The nanobody studied here covers a stretch of beta strands and adjoining loops on a PorT family protein from Candidatus Limisoma faecipullorum, a surface that mixes hydrophobic and acidic side chains. All structures are computed, and every effect on binding is a prediction drawn from the modelled interface, with nothing measured.

Target: MKKLFLLLATILSLQCAMAQNVAFFVKGGIGMSDWIGKESDELDPKFSYRIGAGLDIPIKGIWGFRTGLNMSSIGTKAHAATDEMTSAWDFEMSMKTTQIYLELPLMATASFDVTDNMRCTVGAGPYFAIGVGGKSKADVTWGDGTFESDKANTFGETDEDTESMLKRFDAGLGLDVNFEVKHLIFGLDTRFGLYKFYQDDFFDEIEKYKVYNFSTCVVVGYRF

Starting binder: QVQLQESGGGLVQPGGSLRLSCAASGDIRKFYSLGWYRQSPGKQRELVATINKYGMAFHVYSVKGRFTISRENAKNAWYLQMNSLKPEDTGVYYCHALSKEGGQSWGQGTQVTVSS

Structure prediction before any mutation:
Amino acid sequence: MKKLFLLLATILSLQCAMAQNVAFFVKGGIGMSDWIGKESDELDPKFSYRIGAGLDIPIKGIWGFRTGLNMSSIGTKAHAATDEMTSAWDFEMSMKTTQIYLELPLMATASFDVTDNMRCTVGAGPYFAIGVGGKSKADVTWGDGTFESDKANTFGETDEDTESMLKRFDAGLGLDVNFEVKHLIFGLDTRFGLYKFYQDDFFDEIEKYKVYNFSTCVVVGYRF
Amino acid sequence: QVQLQESGGGLVQPGGSLRLSCAASGDIRKFYSLGWYRQSPGKQRELVATINKYGMAFHVYSVKGRFTISRENAKNAWYLQMNSLKPEDTGVYYCHALSKEGGQSWGQGTQVTVSS
């Protein structure tokens, strides 16, 4: 809390010193997300969206700084099935996790005129995020044709004093490749998670997996 | 061929708790899904809970909120924490593993008896 307050106060102070050069924007987009890493070959991409507002602060020449506040929905899917669906204990199962984050990007930017009318901005740097919502869901069909669903909160406490599977915190590297024509922004915004987001103290602990959050969205936006 | 052995069953009063363990003779990270099934007297074997290698879990409605499946890759083991036990939970509990090719491995079973 105190660390976040100090960070916000620093950003506001910089904004005041550079107010006449600060450019505000909004962006939103859709795309895909997954958990990526060494042990990710049995996971499938899941629909993702993001929406947010930000500030581009010129520093010197082509260089600048980007920050803001984004909300994103990311996650992954998994599937498992027995070879046959003949016995009552045979099954086909679909699982997905939905992670809703509130995100703070802190990016260096480089801006180039690509044509007389189009400017490209490439932003790269750390992001920090906190999970604020989402549900993890599993759907099962058994061999006798019966169906059942299970769901739980993706973050926070589950039933009977059990922590949910995921920590709320995430952090990593962001990459924005944006093109701007007049006031319109379009491009790709990608996030590479680097934080181990599994709970360490889960009841009889799930071992550490070397997977990380990943998302990429096609974005459109408006610069004021 | 991976061998599975259950432990932790026993007799318990209603409202009590038990923790079942399944020990595997090989690397459990290669399995698609790990699970627990049970067979009550006079009934067919039924799924209780599953967990995949990424920690995504499913619990059937009758045990949701009372039972929790978990896994421990370093020990080649997975567990079923059973709280707030009811007489209806009485039965033989089997651990189960599903390979990527769809093949299934089963343990021998452990008796859980909930008696008032």

Numbering runs sequentially along each chain, without an antibody scheme. Each mutant is made from the baseline, the best binder so far, and its mutations are kept only if it improves on that baseline.

Judged against the starting binder, Y32L with G103A confers improved predicted binding. In CDR1, leucine lies against the target's E42 and A80 just as tyrosine did, while CDR3 position 103 still only grazes the target's D83. The binder's K100 gains a salt bridge to target E42, a plausible source of the benefit, though neither mutation can be credited alone. This mutant becomes the baseline.

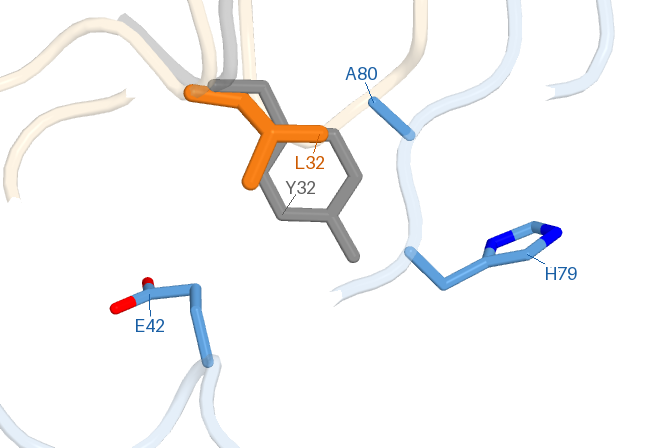
Y32L beside target E42, H79 and A80, with the old side chain gray, the new one orange and target residues blue. Only one of the repeated predictions is pictured each time, with dashes for its possible hydrogen bonds; the discussion ignores those that don't recur across predictions.

Predicted affinity following N52R, F58D and L98Y turns out far lower, and the model cannot place the binder reliably. In the baseline, CDR2's F58 rests on a largely hydrophobic target patch of M93, A138, V140 and W142, edged by E148 and D150. Aspartate would remove that cover and bring like charges together. The other mutations enlarge side chains facing target M95 and F91, and may add crowding.

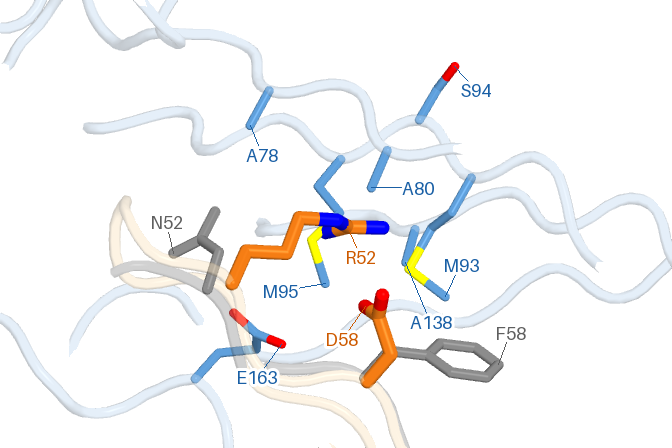
F58D and N52R laid onto the baseline pose, near target M93, M95 and A138.

Per the model, combining L32Y, S99D and A103N probably impairs recognition severely, leaving no dependable complex. Tyrosine returns to the position facing target E42 and A80. The binder's S99 and A103 had little or no contact to lose, so the contacts do not explain a drop this large.

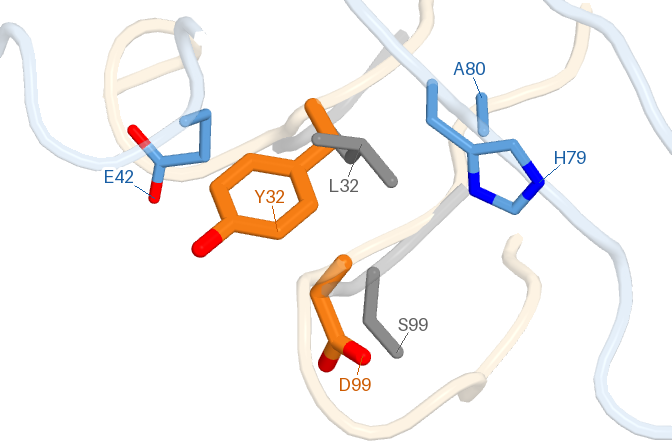
L32Y and S99D laid onto the baseline pose, with target E42, H79 and A80.

Adding R29I, M56L and A57H should make binding weaker. The binder's I29 keeps arginine's contact with target Y209 and adds I206, while L56 retains M95 but trades W35 for M165. H57 finds no steady partner. Binder K53 swaps its salt bridge to target E39 for a backbone hydrogen bond, and binder Y37 and Y54 lose packing, which may outweigh the gains.

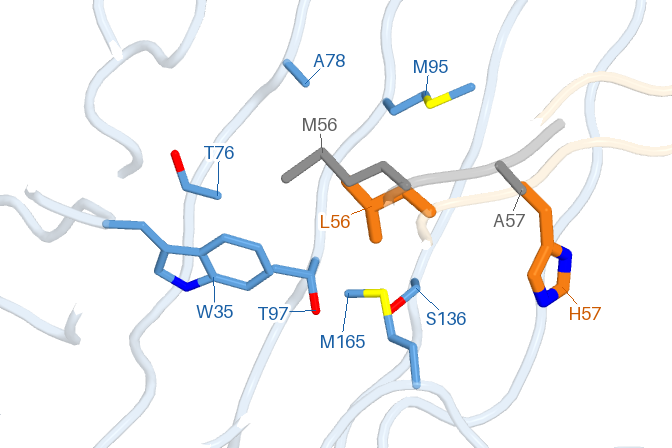
M56L and A57H near target W35, M95 and M165.

Edited by Y54M, A57I and G102Y, the binder is expected to bind less strongly. Its Y54 lay along the target's E39–L43 loop, hydrogen bonding to E42 and the backbone of E39. The pose shifts, and methionine, which has no hydroxyl, settles among target W35, T76 and M95 instead. Binder Y102 loses glycine's backbone hydrogen bond to target D83, and I57 adds little. The lost polar contacts may account for the decline.

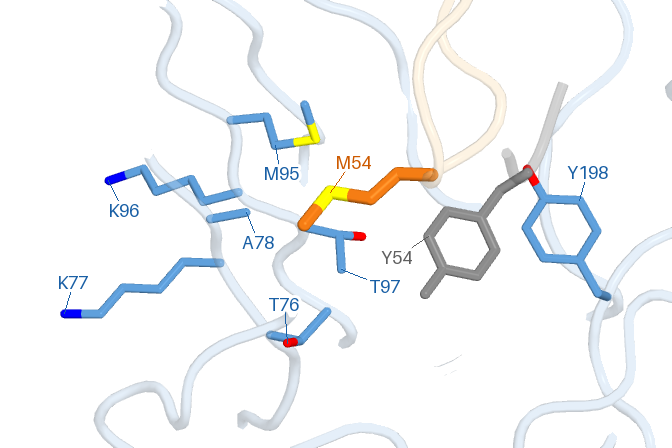
Y54M near target T76, M95 and T97, with the old binder laid onto the new pose.

Against the baseline, L32Y with A103N confers diminished predicted binding. Tyrosine adds packing and a backbone hydrogen bond at target H79, but N103 has no steady contact, and target E42 loses both its salt bridge to binder K100 and its packing with binder Y54. A new hydrogen bond can evidently come at a cost nearby. The earlier mutant carrying these two mutations plus S99D fared far worse, suggesting that the aspartate does harm of its own.

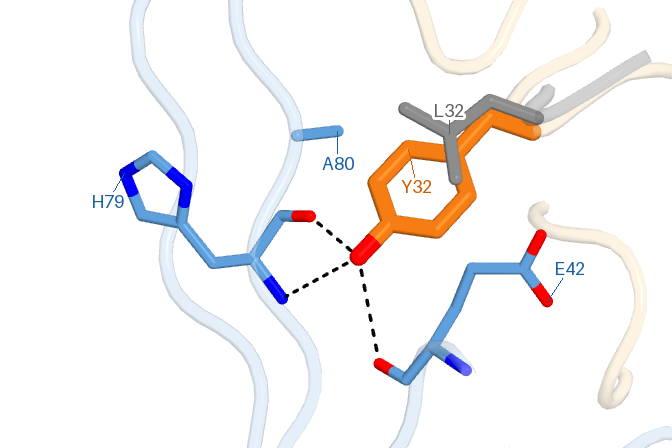
L32Y beside target E42, H79 and A80.

Modelled affinity after S33D, M56S and F58M is much lower, with no trustworthy placement. Serine would give up much of binder M56's packing on target W35 and M95, and aspartate puts a charge beside target F91. Methionine keeps position 58 hydrophobic, so its share of the loss is unclear.

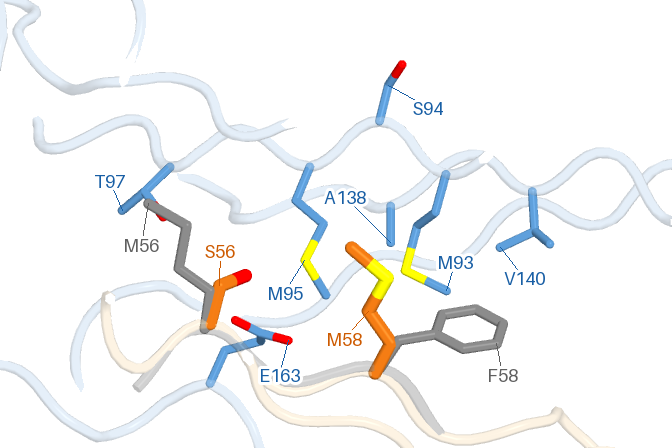
F58M and M56S laid onto the baseline pose, near target M93, M95, A138 and V140.

According to the model, F31S with A57G probably damages recognition badly, and no reliable complex forms. The contacts offer little explanation, since binder F31 has no steady target partner and A57 only brushes target M95. Losing an aromatic ring and adding a flexible glycine might unsettle the binder's own loops.

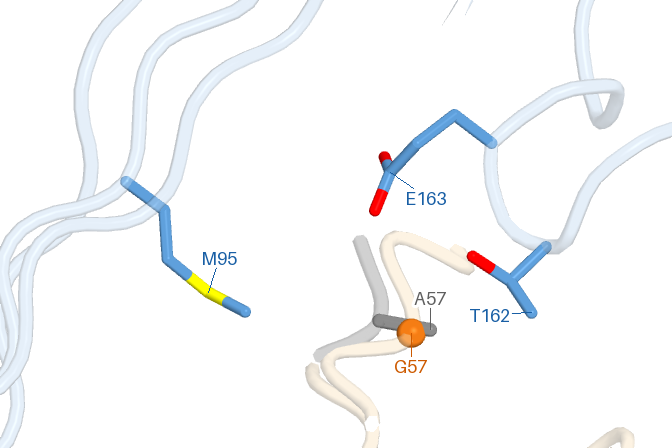
A57G laid onto the baseline pose, near target M95, T162 and E163.

Introducing N52F, Y54K and Q104H should make binding far weaker, and the binder's position becomes uncertain. Lysine might seem suited to the target's acidic loop, but it cannot reproduce the ring packing of binder Y54. Phenylalanine adds bulk near target A78 and M95, and histidine may disrupt binder Q104's hydrogen bond to target D90.

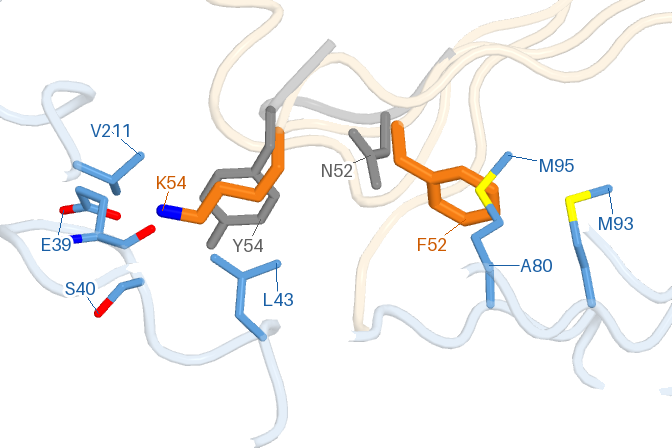
Y54K and N52F laid onto the baseline pose, near target E39, L43, M93 and M95.

With R29K, L32Y and Q104E, the binder is predicted to bind much less strongly, without a credible pose. Lysine preserves the charge facing target Y209, and tyrosine at 32 has appeared in well-defined complexes. Q104E is therefore a reasonable suspect, because it turns the hydrogen-bond partner of target D90 into a like charge, but it is not tested alone.

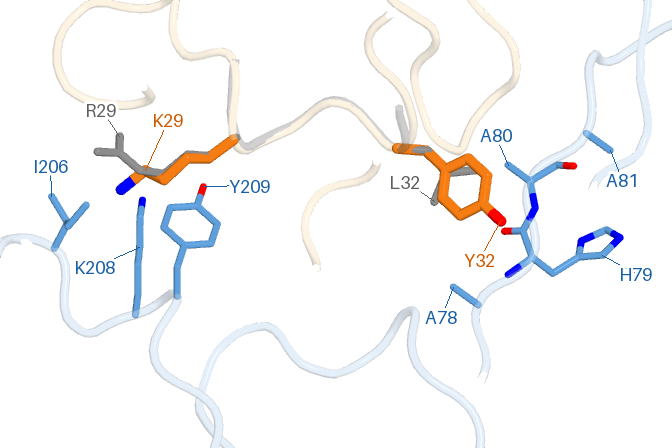
L32Y and R29K laid onto the baseline pose, near target H79, A80 and Y209.

Relative to the baseline, S33H with Y54R confers sharply diminished predicted binding, and the model settles on no clear arrangement. Histidine needs more room than serine beside target F91. Arginine replaces the tyrosine fitted along target E39–L43, hinting again that opposite charge is no substitute for shape.

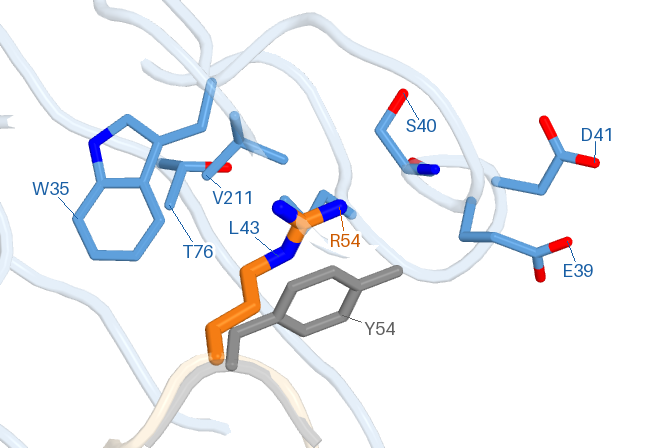
Y54R laid onto the baseline pose, near target E39, S40, D41 and L43.

Computed affinity following L32V, Y54R and L98V also comes out far lower, with no dependable pose. The valines shorten side chains that reached target E42 and A80 from position 32, and A81, T82 and F91 from position 98. Every mutant replacing binder Y54 so far has lost ground, although always with other mutations present.

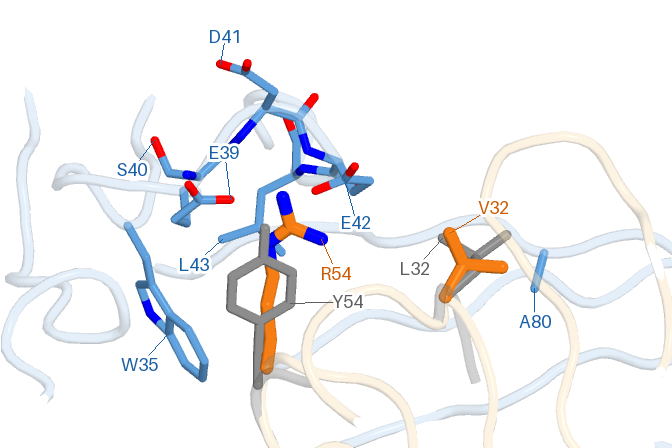
Y54R and L32V laid onto the baseline pose, near target E39, E42, L43 and A80.

In the model, F58W with E101L probably impairs recognition greatly, and the binder cannot be placed with confidence. Tryptophan may be too large for the site that phenylalanine occupies against target A138, V140 and W142. Binder E101 only skimmed target D83, but an indirect effect on CDR3 remains possible.

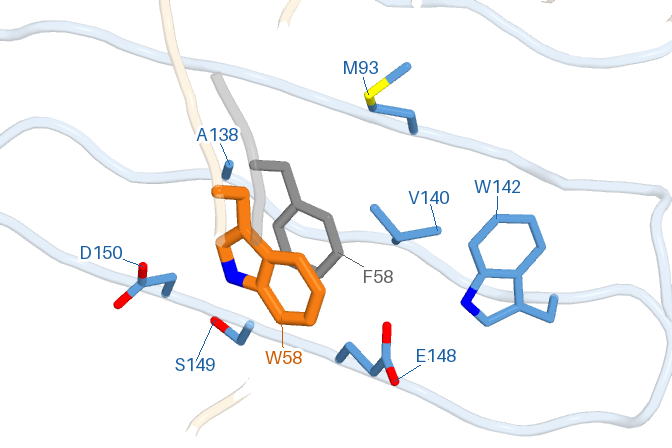
F58W near target M93, A138, V140 and W142.

Adding D27W, K53Y and F58I should make binding tighter. Binder D27 had no steady contact, whereas tryptophan lies against target K208 and Y209. Y53 gives up lysine's salt bridges to target E39 and E42, but hydrogen bonds to the E39 backbone and packs against L43, M95 and F203. The smaller I58 keeps target A138 and V140 while leaving M93 and W142.

The pose shifts, bringing binder L32 onto target A78 and M93 and binder S33 onto F91, while binder Y54 leaves E39. Broader hydrophobic burial plausibly explains the gain, though the three contributions cannot be separated. This mutant becomes the baseline.

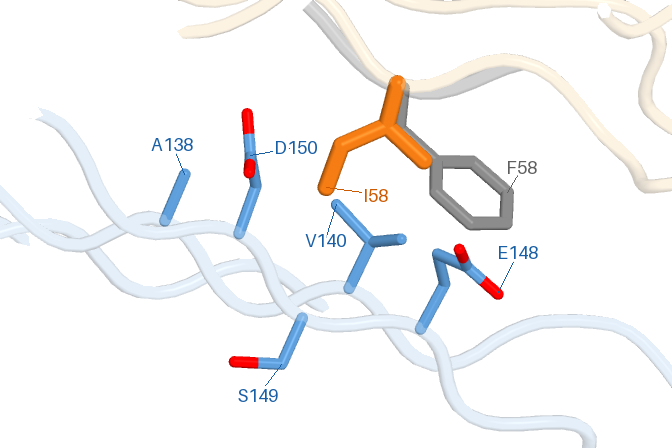
F58I near target A138, V140, E148 and D150, with the old binder laid onto the new pose.

If this binder is edited by Y53M, L98I and G102Y, it is expected to bind far less strongly. As the pose shifts, M53 touches only target Y209, losing tyrosine's hydrogen bond and hydrophobic partners. I98 keeps target F91 but releases A80–T82. Binder Y102 gains a hydrogen bond to the target's A81 backbone, and binder R29 and K100 form salt bridges to E39, apparently too little to repay the lost packing.

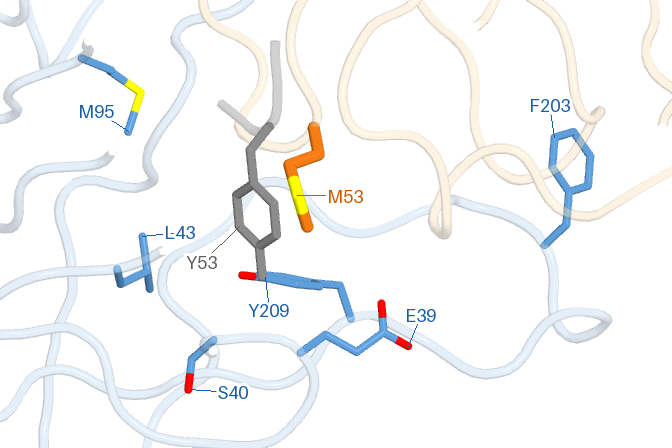
Y53M near target E39, L43, M95, F203 and Y209.

The best design carries D27W, Y32L, K53Y, F58I and G103A. It is predicted to bind far better than the starting binder, with moderate confidence in the modelled interface.

Final binder: QVQLQESGGGLVQPGGSLRLSCAASGWIRKFLSLGWYRQSPGKQRELVATINYYGMAIHVYSVKGRFTISRENAKNAWYLQMNSLKPEDTGVYYCHALSKEGAQSWGQGTQVTVSS

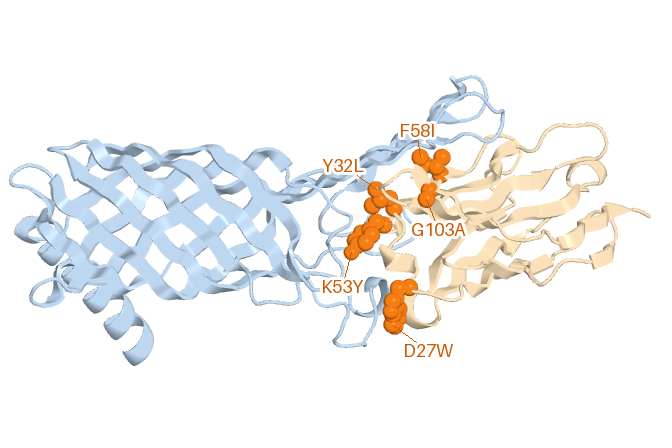
The final complex, with the target pale blue, the binder pale orange and side chains that differ from the start as orange spheres.

For this target, the predictions favor well-fitted hydrophobic side chains backed by hydrogen bonds. CDR2 is central, with tyrosine at 53 against target L43, M95 and F203, tyrosine at 54 against W35 and M95 with hydrogen bonds to T76, and isoleucine at 58 over A138 and V140. Leucines at 32 and 98 cover target A78, M93 and F91, and tryptophan at 27 reaches Y209. The framework contributes too, with binder Y37 and W106 on target W89, and L47 and V60 on W142. Basic binder residues R29, K64 and K100 pair with target D204, E148 and D44.

The predictions disfavor replacing Y54, putting charge or extra bulk at 58, enlarging 52, shrinking 56, and adding acids at 33, 99 or 104. Because the mutations were tested in groups, these cautions are inferences about individual positions.